# Designing a minibinder for an NmrA-like protein

The target is an NmrA-like domain-containing protein, or possibly one domain of it. Its binding site spans helices, strands and loops, mixing charged side chains with aromatic ones.

Target sequence: MDTMAGQDMDQLPLIAVTGVTGNIGGAAAAALSAEGYPLRLLARVSSLGRVPRLKGAQAAPFIFGYDPQTVEALRGVGTVFMVSAHEGPGRVQEHKGFVDAAQEAGVRHLVYLSFDGASEDADFTLGRDHYATEEYIKKSGLPYTFLRDNFYIEAFIEWGKSGIIAGPAGDGRVSAVSQRDVAAAVTAILRNPALHSNTTYTLTGPQSLTLGEIAGILSRETGTAVTYKNETLEEAYASRRAQYDVPDWEPDAWVSTYTAIGSGRLAGVTHDVELITGALPLSFEDVLRISGQETR

Starting binder, 74 residues: MTKEEIKEILEEFKEYLHETYLEPFMNTEFMSPEKVKKAMLEFLNYLEEEGIKFTEEEIEELLAKALKLFFKNV

Every structure and every effect on binding described here comes from a computational prediction, not a measurement.

What happens when the binder takes E19K in helix 1 and E23A in the following loop? The variant ranks far lower than the start and cannot be placed reliably on the target. E19 had hydrogen-bonded to target S47 and formed a salt bridge with R50, while E23 bonded to the target backbone at N23 and I24. Lysine near arginine may be repelled, and alanine's side chain cannot accept hydrogen bonds.

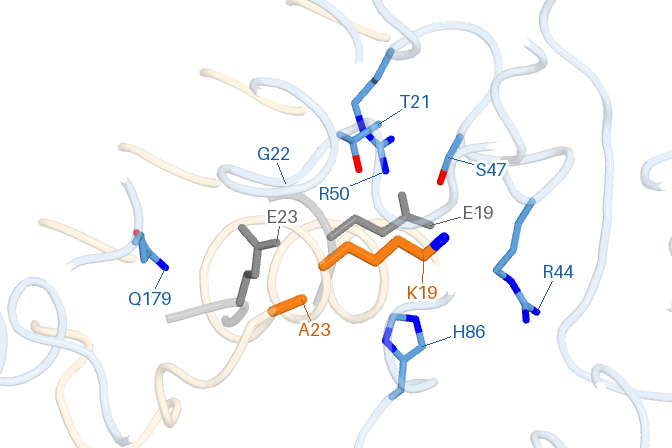
E19K and E23A near target G22, S47 and R50, with old side chains gray, new ones orange and target residues blue. In every panel, a dashed line is a polar contact in that particular model; the text follows the consensus of the predictions, so the two can differ.

How about H18F in helix 1 with F43H in helix 2? This pair ranks higher and becomes the best design so far. F18 gives up a hydrogen bond to target E87 but lies against A85, H86 and E87. H43 hydrogen-bonds to target R50 from a previously idle position. Nearby, binder E12 replaces E15 as the salt-bridge partner of target R44. Either substitution could explain the gain.

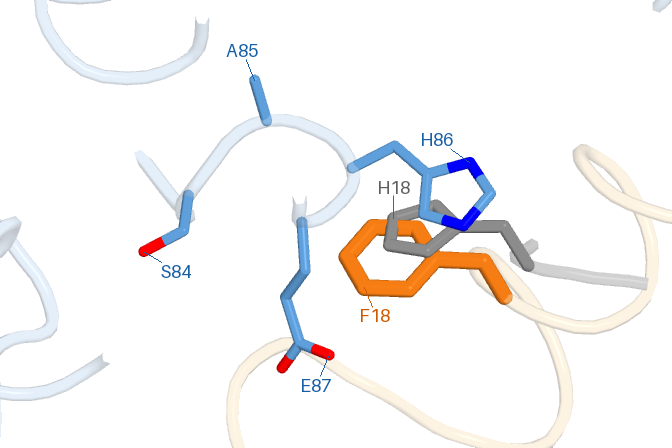
H18F beside target A85, H86 and E87.

What do Y16L in helix 1 and K35Y in helix 2 do? They are expected to hurt. L16 still touches target R50, but Y35 meets target E158 without lysine's salt bridge. Binder E12 also loses its bonds to target R44 and S46, so lost charge pairing is a plausible cause.

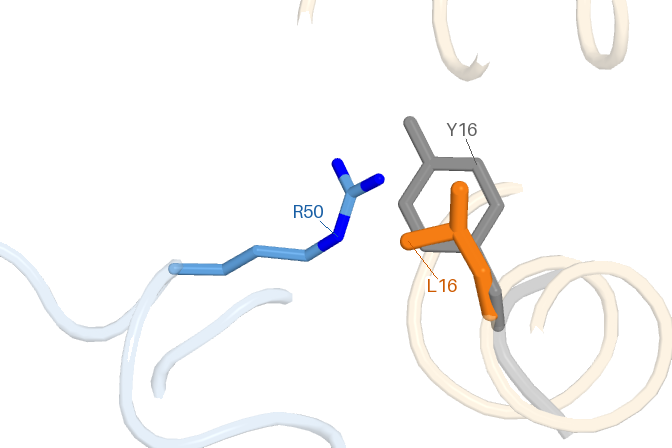
Y16L beside target R50.

Do E15L, Y16F and F18H, all in helix 1, change the ranking? Hardly, and they are not kept. L15 rests on target R44 and H86 without glutamate's hydrogen bond, and F16 stays against target R50. H18 adds hydrogen bonds to target E87 and the backbone from S84 to H86. Gains and losses may cancel.

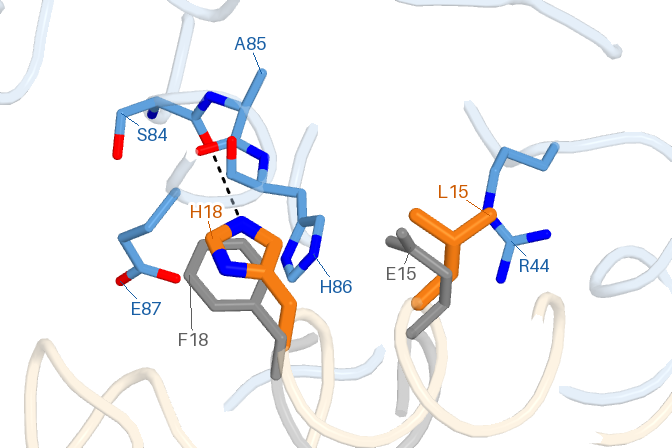
F18H and E15L with target R44, H86 and E87.

And if E15L comes with the loop substitutions M26F and F30N? Again the ranking is about level, so the best design so far stands. L15 behaves as before. F26 trades target Y152 for E154 while keeping A155, and N30 keeps target W159 but loses A155. These positions seem to allow some variation.

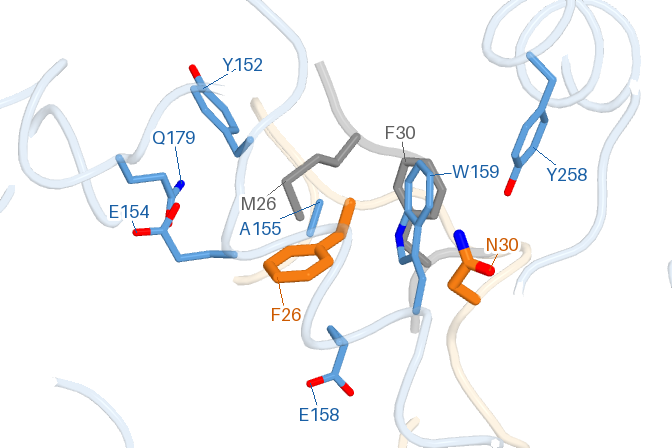
M26F and F30N among target Y152, E154, A155 and W159.

Where do Y46K in helix 2 and L69F in helix 3 leave the design? It ranks far lower, with no dependable bound arrangement. Y46 had lain against target G49 and R50 and hydrogen-bonded to the backbone of S46 and G49, whereas L69 only grazed target D245 and V246. Swapping tyrosine for a positive charge beside R50 is the likelier cause.

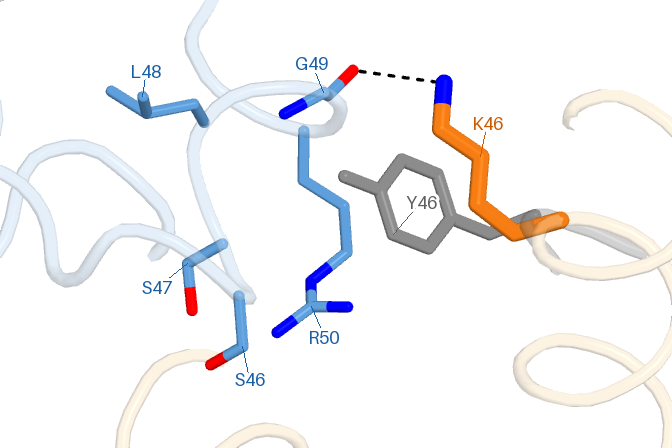
Y46K beside target S46, G49 and R50.

What about Y16S with F18H? The variant ranks lower. Little S16 only brushes target R44 and R50, and H18 contacts just target H86. Since F18H was tolerated alongside E15L and Y16F, suspicion falls on the lost ring at binder position 16.

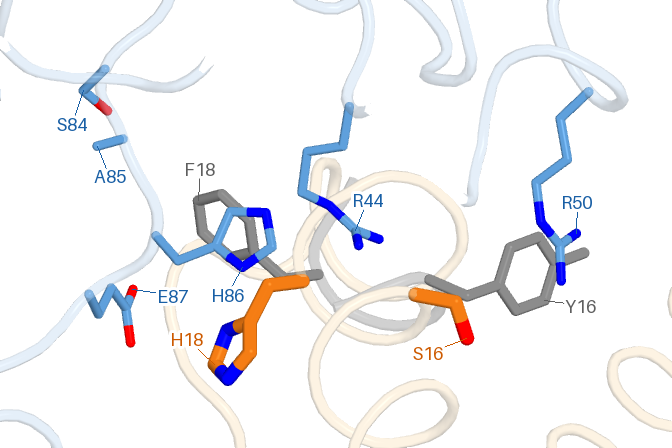
F18H and Y16S near target R44, R50 and H86.

How does the binder fare with E12Q in helix 1 and E29V in the loop? Together they are expected to hurt. Q12 touches target S46 but lacks glutamate's hydrogen bond to it and salt bridge to R44. V29 nestles against target W159 and W254, giving up a salt bridge to R240. Nonpolar contact apparently does not repay two lost charge pairs.

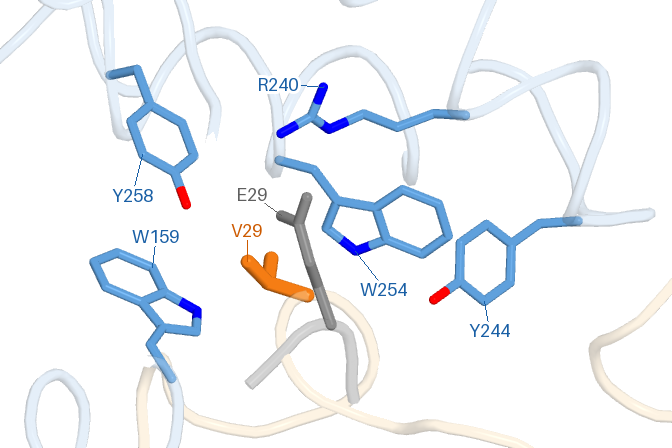
E29V among target W159, R240 and W254.

What follows from E12N with Y46M and E50V in helix 2? The ranking falls far lower, and the binder shifts on the target. N12 loses the bridge to target R44. M46 still reaches target R50 but cannot reproduce tyrosine's backbone bonds. Binder position 50 makes little contact either way, so the other two substitutions probably matter more.

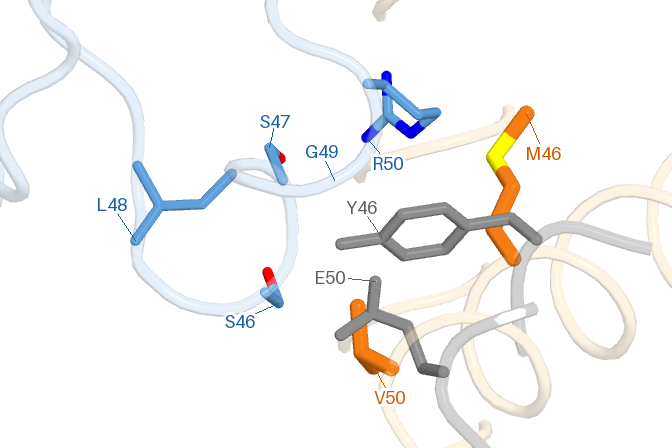
Y46M and E50V near target S46, G49 and R50.

What of E15L combined with F25H in the loop and L41K in helix 2? The variant ranks higher, and all three are carried forward. H25 keeps phenylalanine's contact with target F115 and H130 while adding hydrogen bonds to H130 and D149. L15 still rests on target R44 and H86, and binder position 41 has no lasting contact before or after. A ring that also satisfies polar neighbours is the likeliest explanation, though it is not tested alone.

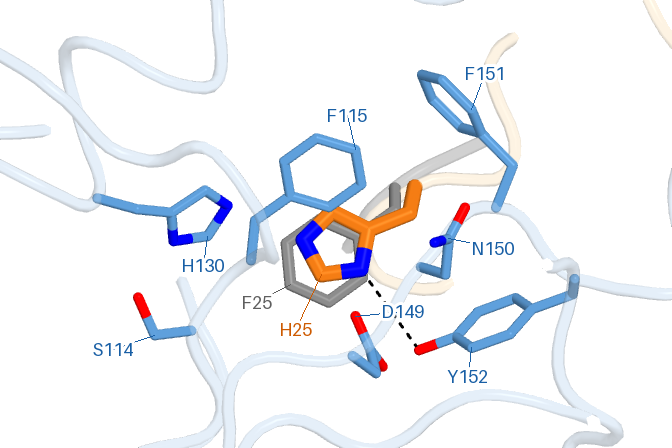
F25H among target F115, H130, D149 and Y152.

Which way do the loop substitutions T28I and F30L move the design? They are expected to help, and both join the best design so far. I28 exchanges a hydrogen bond to target E250 for contact with Y244 and W254. L30 keeps target A155 and W159 and adds E158. Branched nonpolar side chains seem to suit these aromatic surfaces, even as binder E23 lets go of target G22 and N23.

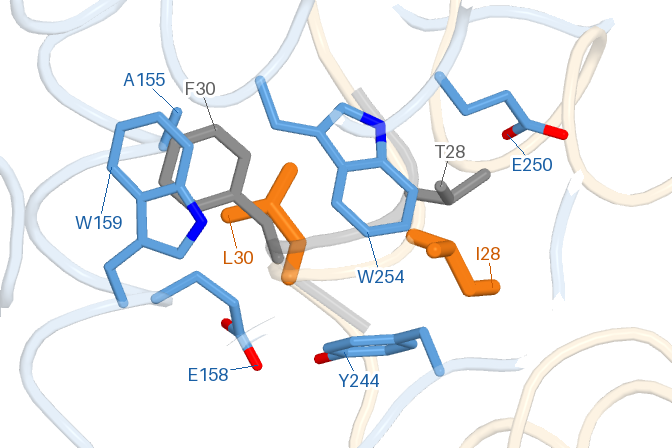
F30L and T28I with target A155, W159, Y244 and W254.

How does Y16F do alongside P24G and N27P in the loop? This combination ranks lower. P24 had sat against target V83, L113 and Y152, whereas G24 merely skims target E87 and R91. F16 retains target R50, and P27 touches target W159 as well as W254. Glycine probably costs both packing and loop rigidity.

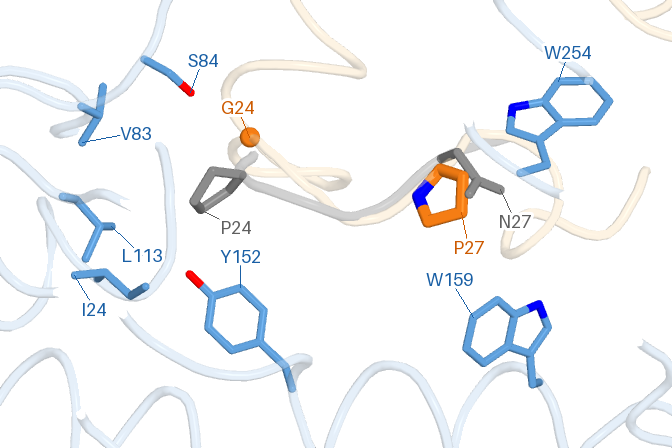
P24G and N27P near target V83, L113, Y152 and W254.

What is the effect of K35E with F71S, near the binder's C-terminus? The pair is expected to hurt. E35 turns a salt bridge with target E158 into a meeting of like charges. S71 makes a backbone hydrogen bond to target Y244 but loses the ring packing there. Either change could be responsible.

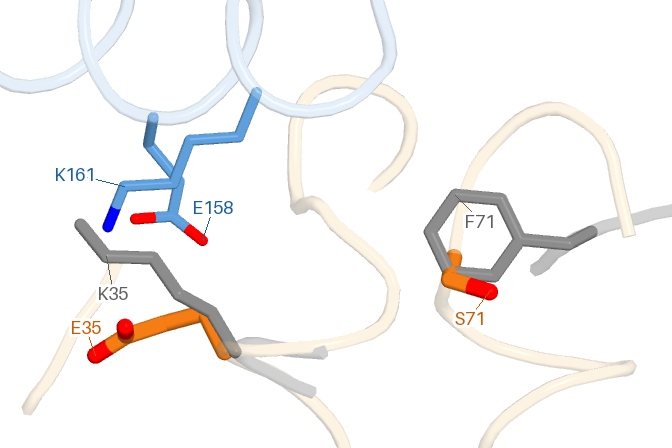
K35E and F71S, with the old binder laid onto the new pose and target E158 and K161 drawn.

Where does a variant with E12K, F70L in helix 3 and F71W rank? Far lower. K12 loses the bonds to target R44 and S46, and L70 no longer pairs its backbone with that of target D245. W71 stays on target Y244 and adds a hydrogen bond. The charge reversal near R44 is a reasonable suspect, given the other variants that replace E12.

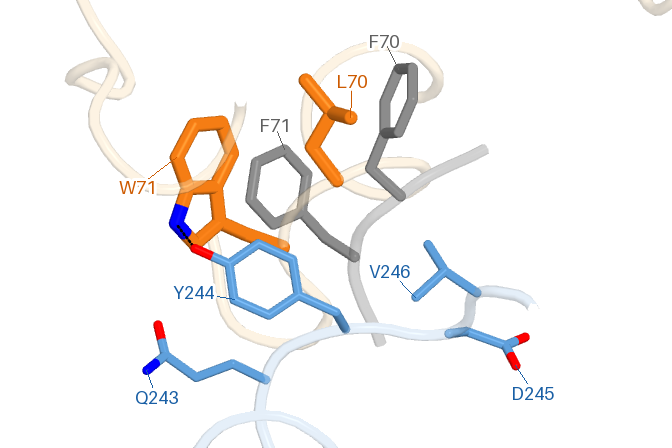
F70L and F71W beside target Q243, Y244 and D245.

What comes of E19N, P24F and Y46S? They are expected to hurt greatly. N19 keeps a backbone bond to target G22 but loses the salt bridge that E19 now makes with target R44. F24 retains proline's partners and adds target I24. Serine at binder position 46 scarcely reaches target R50 and loses tyrosine's backbone bonds. The missing acid and tyrosine probably outweigh any added packing.

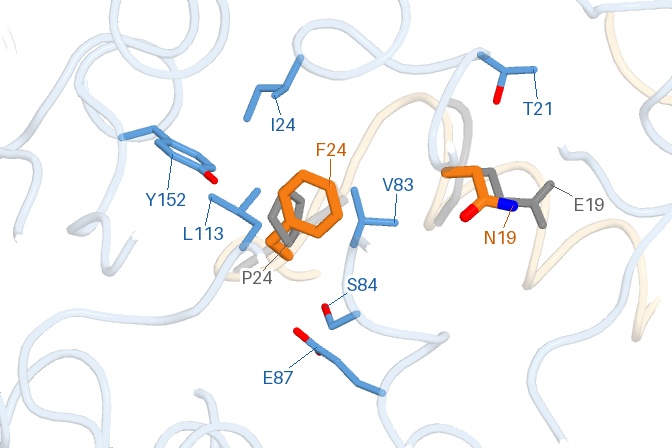
P24F and E19N near target T21, I24, V83, L113 and Y152.

The best design overall carries E15L, H18F, F25H, T28I, F30L, L41K and F43H. It ranks far higher than the start, with a confidently predicted interface.

Final sequence: MTKEEIKEILEEFKLYLFETYLEPHMNIELMSPEKVKKAMKEHLNYLEEEGIKFTEEEIEELLAKALKLFFKNV

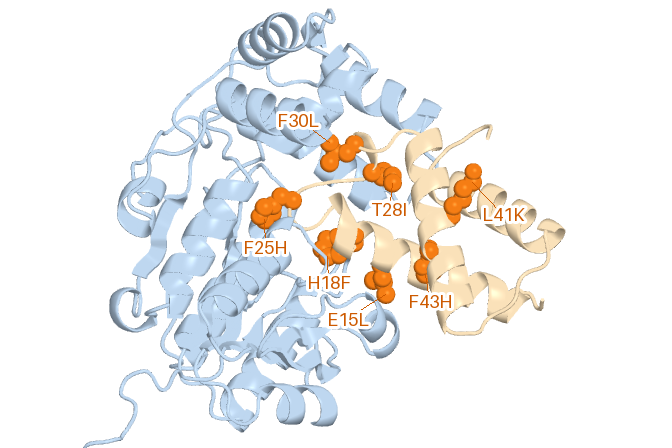
The final complex, with the target pale blue, the binder pale orange and side chains that differ from the start as orange spheres.

So what does this target want from a binder? Because the substitutions come in groups, each preference is an inference. The predictions favor acids at binder positions 12 and 19 facing target R44, another at 29 facing target R240, and lysine at 35 facing target E158. Around target R50, they favor an aromatic ring at binder position 16, histidine at 43 and especially tyrosine at 46. Binder F18 suits target A85 and H86.

In the binder's central loop, they favor proline at 24, histidine at 25 to bond with target D149, and branched nonpolar residues at 28 and 30 against the target's aromatic rings. Binder F70, F71 and K72 hold the stretch around target Y244. The predictions argue against neutralizing or reversing the paired charges, replacing binder Y46, or trimming binder positions 16, 24 and 71 to serine or glycine.